Substitutions in a minibinder against a Streptosporangiaceae transcriptional regulator

A lone tyrosine stood out among the methionines, phenylalanines and scattered charges of the binding site on the target, a transcriptional regulator from Streptosporangiaceae. All structures, and all judgments of whether binding rose, fell or held, were computed rather than measured.

Target sequence: MRDEEAVRRFVERMGRMLAAMGVPPMAARVLLTVMTAEEDALSAADLAERLGASSGAISGAVRYLVDMDLLRREPVPGSRRDLYLLSGQSWWEATMSKMNRLQLIADTVEEGIAAVGGPGSRPGHTMAEMRDFFAFCHDEILLMLERWERRKPVHD

Starting binder sequence: SDAAVRLIQFLLAANYYVRLLDLGEEFKDDPETVREVNEVLGIIYDKMKALVGGRAATAEEMAEIWRLVEDVKRRARRRRRQ

Predicted structure:
């Protein structure tokens, strides 16, 4: 049985925790409101009403969340309204794509090292450090995600 | 824990980095936007190194990075309309 007051307390408490980590405060509240909603998706008007927020605040929050692939925008056919729902499994796909971009950065930097005088030059040394950092981050994040995938239950 | 916070902050920063790269490509014919993109990319890069190095950011530091990204985007689009 759903307890609306407990849900509201959760959204506010977890929202403050996410904000303390650097997630924009309204974006955190919107994300958690969509996450805990009984509906599959909510409109911006639904979010503004539930959160007691201006349309501008909601607009900025949903833009942030869509840009970060945490929410997905679904247009309503024949309407100017959009609905917002959790990205779900596609968040993993988007995250993997972004992590692959870190390796691409490393590869691109690698190509430039010779042009600036090689890894022994001052700019080449700095670039080699950058290459190594991005490649390391890519490898570590990829390993983490692969280990997580192996822990998932198999589909029916 | 502090490691979990740093991981979340790193993923946020990496997302901002990638989005700024896309903005630079979109506005590659605007030298001022390219300069601004590269400047903010450097700031984000330094933050990512600090996070991996064990230093969590404050909420204010993360908010500043987001604001810098949005400011570059806003100025670039304003210039394009002119």

The binder had 82 residues and three helices, with helix 1 supplying most of the interface. Each mutant was made from, and compared with, the best design so far, called the template.

L7E/V52N replaced L7 in helix 1, which grazed target M144, and V52 in helix 2, which rested on target F133. The mutant looked like a far worse binder than the template in the prediction. Neither new side chain could be placed reliably, but putting charged or polar groups against a hydrophobic surface may have been costly.

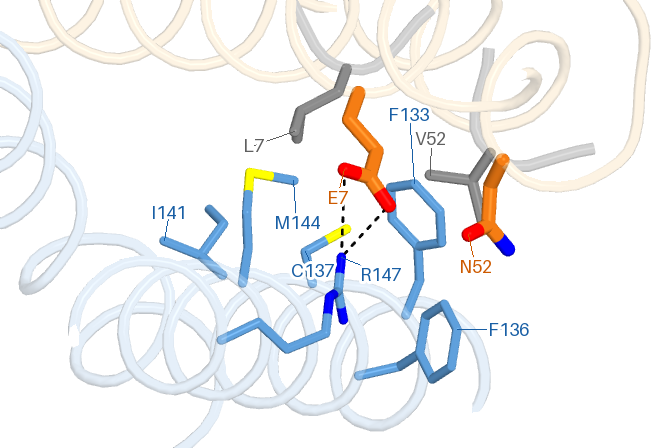
L7E/V52N near target F133, C137, I141 and M144, with old side chains in gray, new ones in orange and target residues in blue. Only one of the repeated predictions is pictured each time, with dashes for its possible hydrogen bonds; the text goes by what most predictions agree on, which may be fewer bonds.

L11Y/L12V altered helix 1, where L11 lay against target M99 and L12 brushed target M21, G22, V23, Y64 and M68. This binder was expected to bind less avidly than the template. Y11 hydrogen-bonded to the backbone of target M68 and touched target K98, while V12 met target M68. Binder Y16 lost its hydrogen bond and packing with target Y64, which may have outweighed those gains.

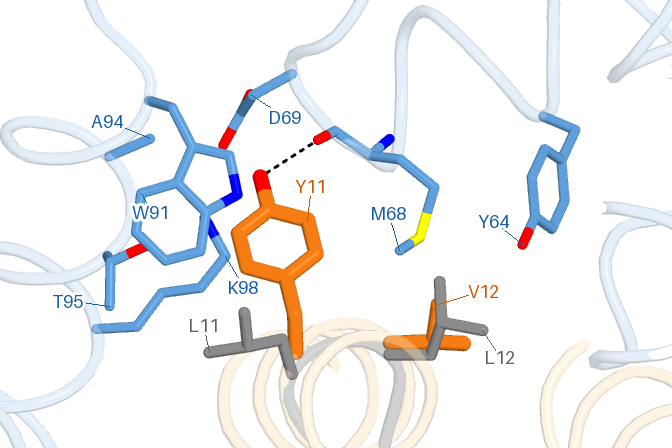
L11Y/L12V with target Y64, M68, T95 and K98.

Y17L/V18F changed helix 1 residues that contacted target I105 and F134 (Y17) and target R101 (V18). The predicted consequence was strengthened binding, and the mutant became the template. L17 kept the tyrosine's partners, and F18 spread across target K98, M99, R101 and L102, although binder N15 no longer packed against target K98. The ring probably buried more nonpolar surface than valine had, but neither substitution was tested alone.

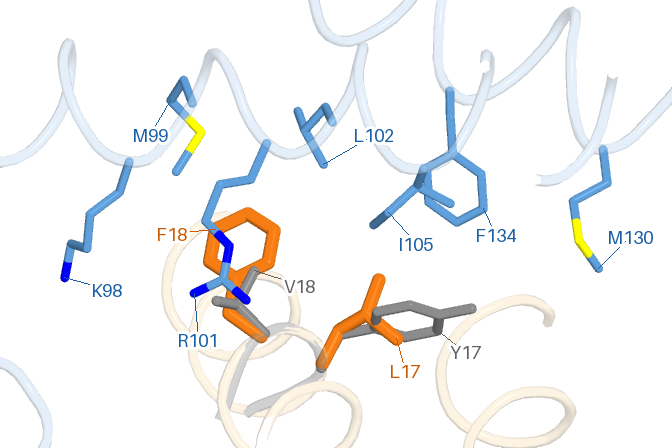
Y17L/V18F with target K98, M99, R101, L102, I105 and F134.

L17P/L41G replaced L17, which sat against target I105 and F134, and L41 in helix 2, which touched target M130. The modelled outcome for target engagement was a large loss. P17 retained only target I105, G41 had no lasting contact, and binder Y16 parted from target Y64. Proline and glycine both destabilize helices, which plausibly compounded the lost packing despite new contacts elsewhere.

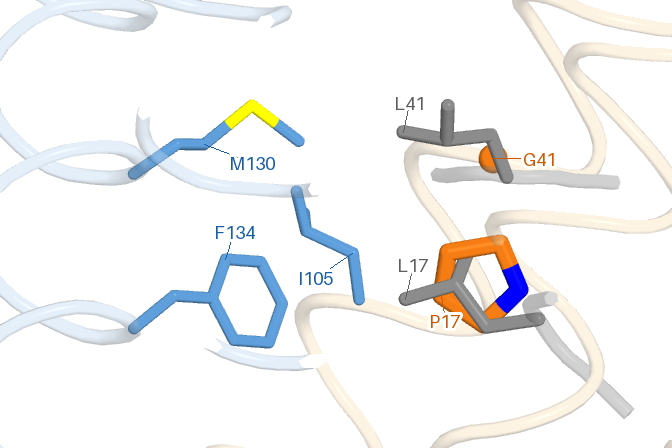
L17P/L41G with target I105, M130 and F134.

L11V/R19Q affected L11, which lay on target M99, and R19 in helix 1, which formed a salt bridge with target D67. Computationally, this looked like a better binder, and both substitutions were carried forward. V11 contacted target T95 and M99, Q19 hydrogen-bonded to the backbone of target D67, and binder N15 gained a hydrogen bond to the backbone of target M68. Together, the shorter side chains may have let helix 1 seat more comfortably.

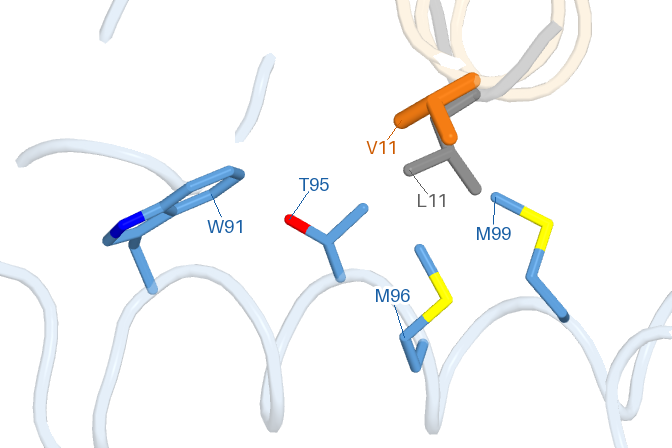
L11V with target W91, T95, M96 and M99.

N15F/Y45H replaced N15 in helix 1, with its packing and hydrogen bond to target M68, and Y45 in helix 2, which covered target M130, F133 and F134. The mutant was predicted to bind far less avidly. H45 kept the same partners, and F15 reached target M68, T95, K98 and M99, but binder positions 15 and 19 lost their hydrogen bonds to the target backbone. Crowding by F15 or the more polar histidine could have been responsible.

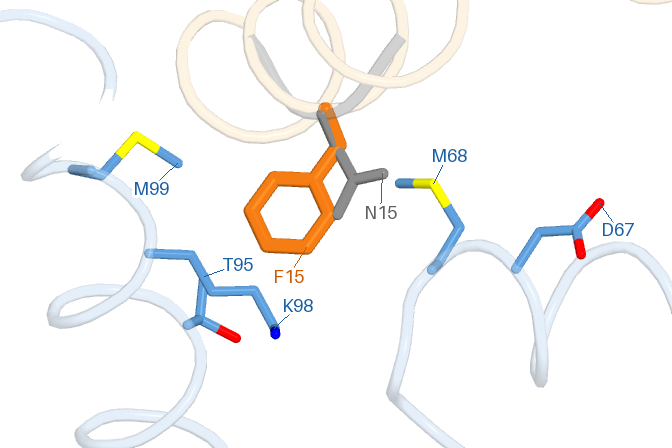
N15F with target D67, M68, T95, K98 and M99.

W66H/R81A lay in helix 3, where W66 leaned on target Y64 and R81 had no persistent partner. The computed consequence was preserved binding, so the template was retained. H66 still met target Y64, and binder L12 picked up target M68. A smaller ring apparently sufficed at position 66.

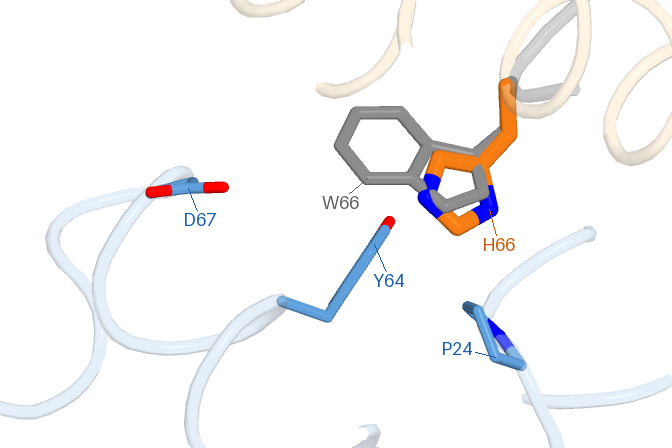
W66H with target P24, Y64 and D67.

A14P/Y16W changed the middle of helix 1, where A14 touched target M99 and Y16 lay against target Y64 and M68, hydrogen-bonding to the former. The predicted result was a large loss of engagement. P14 made no stable contact, and W16 kept only target M68. Helix distortion by proline and separation from target Y64 were both plausible causes.

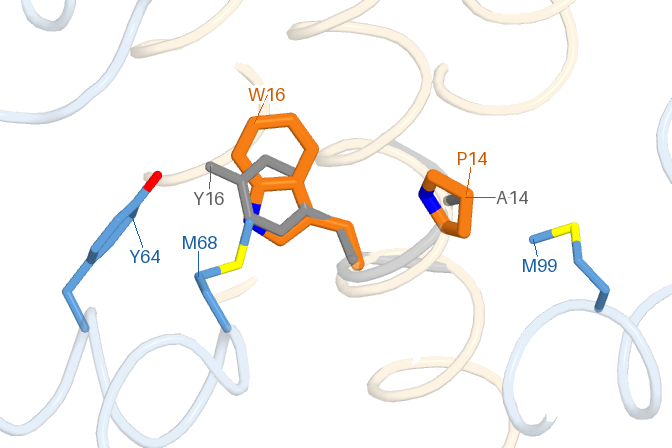
A14P/Y16W with target Y64, M68 and M99.

W66F/E70L replaced W66, beside target Y64, and E70 in helix 3, which formed a salt bridge with target R63 but sat near the like charge of target D67. In the model, the mutant looked neither better nor worse than the template, which was kept. F66 contacted target P24 and Y64, whereas L70 had no regular partner. Removing an attraction and a repulsion together may have balanced out.

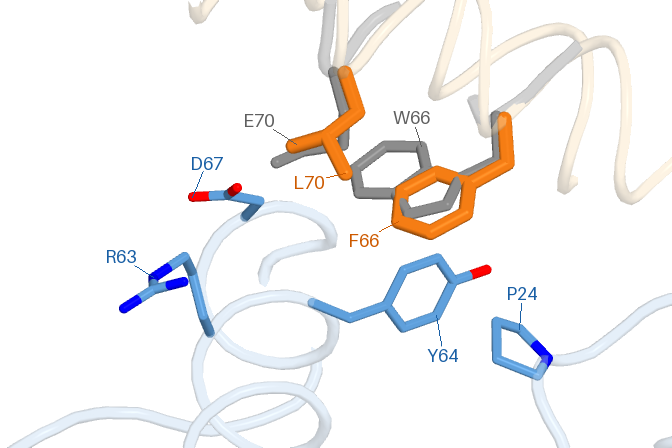
W66F/E70L with target P24, R63, Y64 and D67.

F10W/L12A altered F10 in helix 1, which nestled against target L102 and C137, and L12, which now rested on target V23. This binder was expected to bind much less avidly. W10 added target M99, but A12 only skimmed target M68, and binder V11 and F18 lost target M99 and I105, respectively. The bulkier ring may have displaced its neighbours, or the alanine may have left a gap.

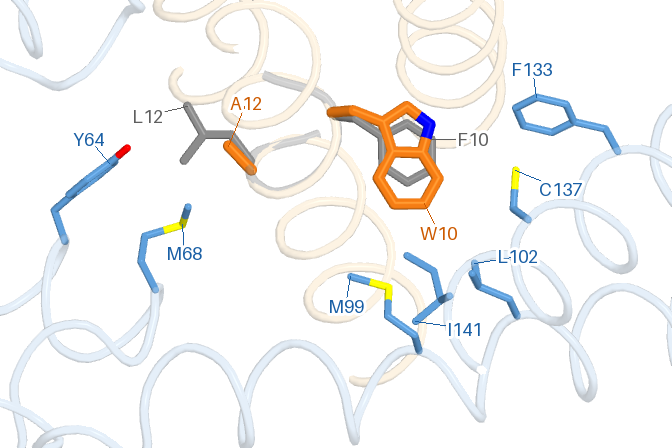
F10W/L12A with target M68, M99, L102 and C137.

Q9N/R77L shortened Q9 in helix 1, which hydrogen-bonded to the backbone of target M21, and replaced R77 in helix 3, which had no consistent target contact. The predicted consequence was preserved binding, and the template stood. N9 made the same hydrogen bond, L77 remained unengaged, and binder I8 gained target W91. Either amide length seemed adequate at position 9.

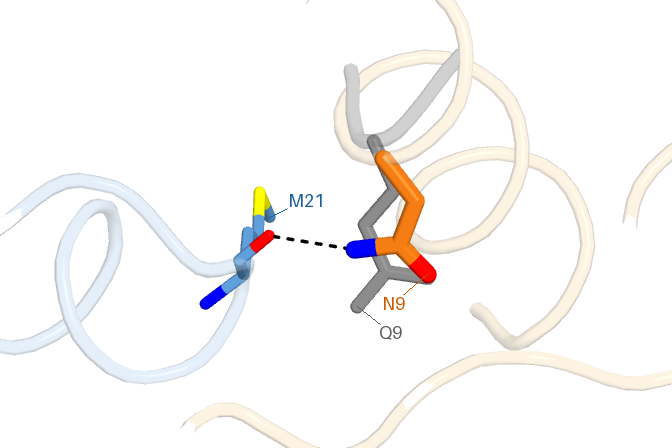
Q9N with target M21.

Q19D/M48L changed Q19, bonded to the backbone of target D67, and M48 in helix 2, which touched target F133 and F134. The computed outcome for engagement was no change, and neither substitution was kept. D19 disengaged, as might be expected beside another aspartate, and L48 held only target F133. Binder N15 also lost its hydrogen bond to target M68, suggesting that these backbone bonds were dispensable.

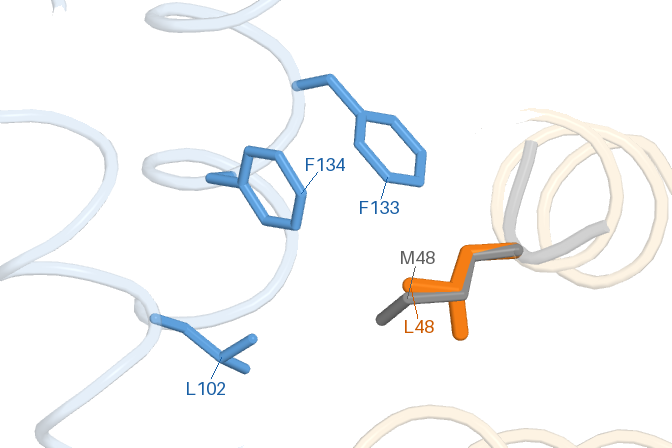
M48L with target L102, F133 and F134.

L21I/K73P replaced L21 in helix 1, adjacent to target I105, and K73 in helix 3, salt-bridged to target D67. The mutant looked about as good as the template in the prediction and was not adopted. I21 kept target I105, while P73 and binder Q19 both lacked contact with target D67. The salt bridge appeared unnecessary, and proline was perhaps tolerated because it lay toward the chain's end.

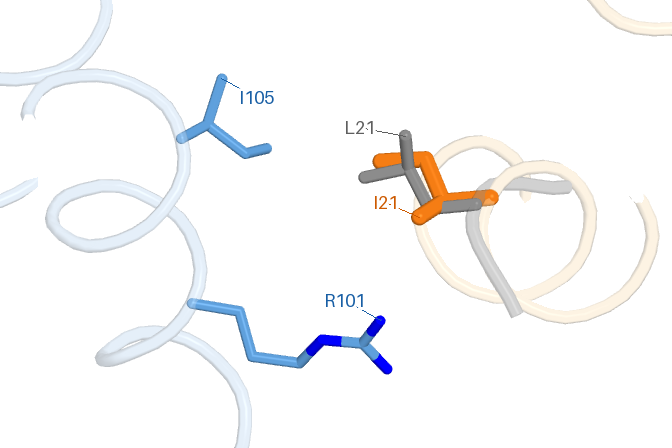
L21I with target R101 and I105.

L12K/A59N substituted L12, next to target V23, and A59 in helix 3, next to target A20. The binder was predicted to bind far less avidly than the template. K12 hydrogen-bonded to target Y64 and touched target M68, but N59 only grazed target A19 and G22. Binder Q9 lost its bond to target M21, and binder V11 left target T95 and M99. Polar groups in these snug, nonpolar spots may have shifted the binder.

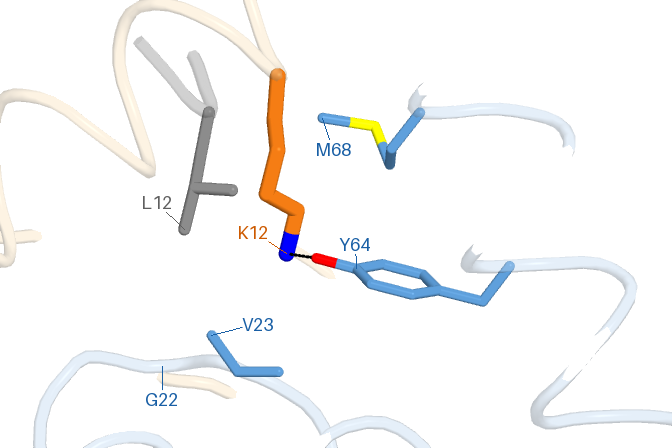
L12K with target G22, V23, Y64 and M68.

V11L/E70T restored leucine in place of V11, which contacted target T95 and M99, and replaced E70, the salt-bridge partner of target R63. The modelled consequence was preserved binding, leaving the template in place. L11 touched only target M99, and T70 had no lasting contact. This hinted that the earlier L11V/R19Q gain owed more to position 19, although E70T clouded the comparison.

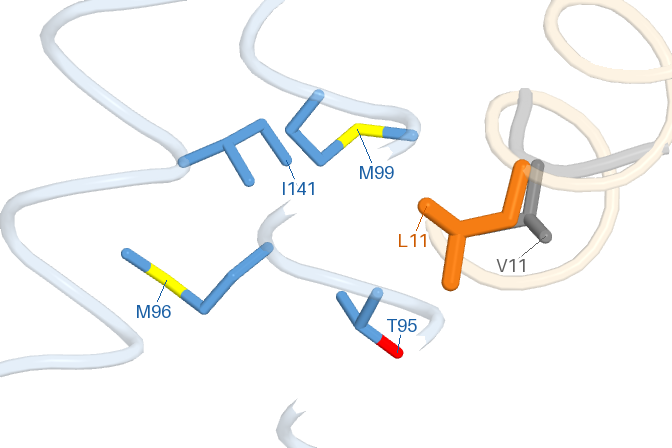
V11L with target T95, M96, M99 and I141.

L12V/Q19R shortened L12, on target V23, and returned arginine in place of Q19, on target D67. The predicted outcome for engagement was a large loss. R19 re-formed its salt bridge with target D67, whereas V12 merely brushed target Y64 and M68. Poorer packing at position 12 and an awkward fit for the long arginine were both consistent with the earlier mutants.

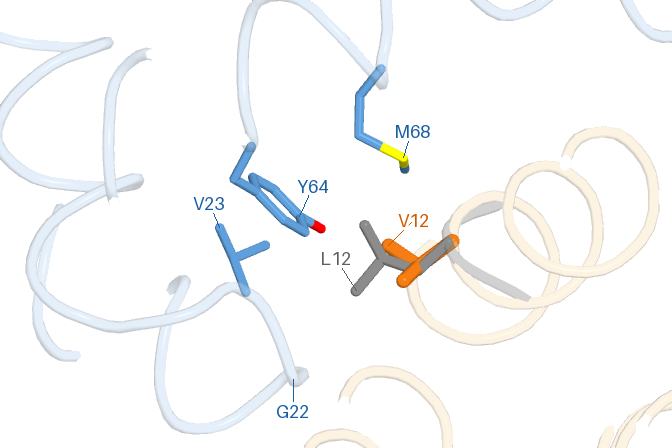
L12V with target G22, V23, Y64 and M68.

F10V/Y16F removed the ring of F10, which met target L102 and C137, and the hydroxyl of Y16, the residue hydrogen-bonded to target Y64. Computationally, this looked like a worse binder than the template. V10 made no stable contact, and F16 stayed against target Y64 and M68 without the hydrogen bond. Binder V11 also lost its packing, so either substitution may have loosened helix 1.

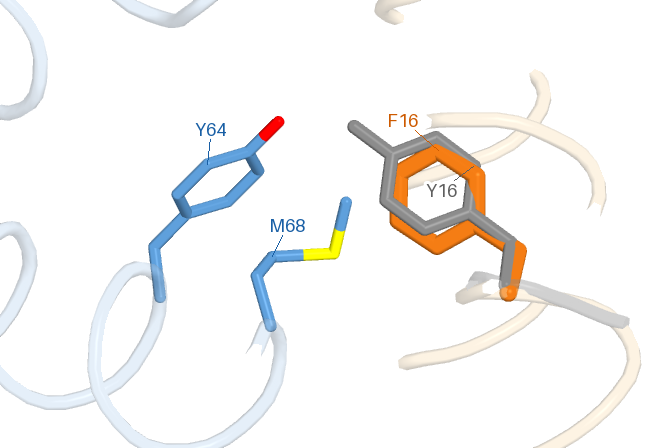
Y16F with target Y64 and M68.

V11M/L21W enlarged V11, which lay on target T95 and M99, and L21, which lay on target I105. The mutant was expected to bind about as avidly as the template and was not carried forward. M11 kept only target T95, while W21 spanned target I105 and T108. Both positions seemed to accommodate the added bulk without a net benefit.

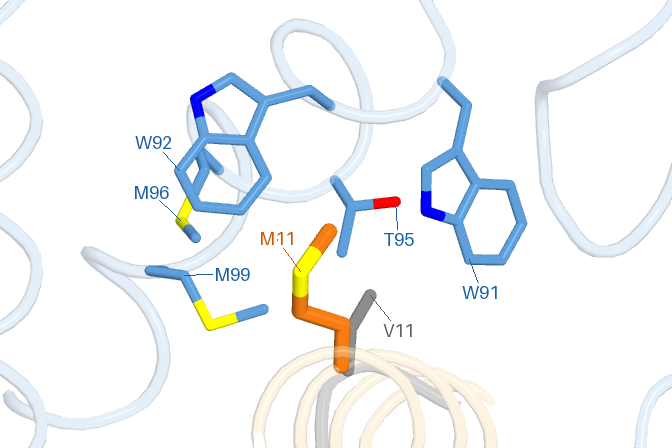
V11M with target W91, W92, T95, M96 and M99.

The best design overall carried L11V/Y17L/V18F/R19Q. It was predicted to bind far better than the starting design, and its interface was modelled with confidence.

Final binder sequence: SDAAVRLIQFVLAANYLFQLLDLGEEFKDDPETVREVNEVLGIIYDKMKALVGGRAATAEEMAEIWRLVEDVKRRARRRRRQ

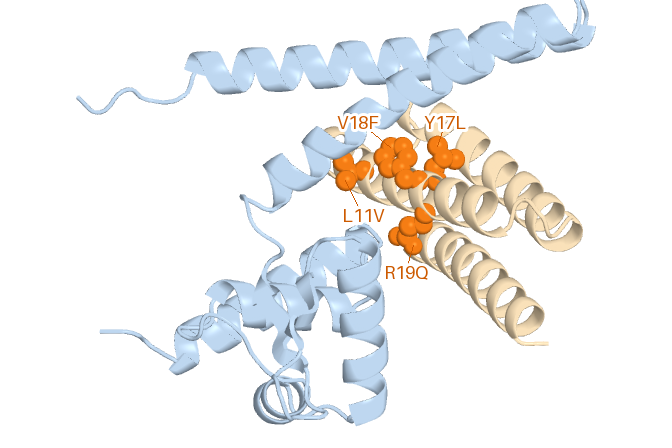
The final complex, with the target in pale blue, the binder in pale orange and the side chains of L11V/Y17L/V18F/R19Q as orange spheres.

The predictions favored a largely hydrophobic helix 1, with phenylalanine at position 18 over target K98, M99, R101, L102 and I105, phenylalanine at 10 against target L102 and C137, and leucines at 12 and 17 on target V23 and F134. Its favored polar residues were N15 at target M68, Y16 at target Y64, and glutamine rather than arginine at 19, beside target D67. In helix 2, Y45, M48 and V52 covered the hydrophobic patch around target F133. Because substitutions came in pairs, these individual preferences remained inferences.

Binder position 11 accepted valine, leucine or methionine, position 9 either amide, position 21 several hydrophobic residues and position 66 several aromatic rings, while either helix 3 salt bridge could be given up. The predictions argued against replacing L12, resizing F10, exchanging Y16 or putting a bulky ring at 15. They also disfavored more polar side chains at 7, 45, 52 and 59, and helix-breaking residues at 14, 17 and 41.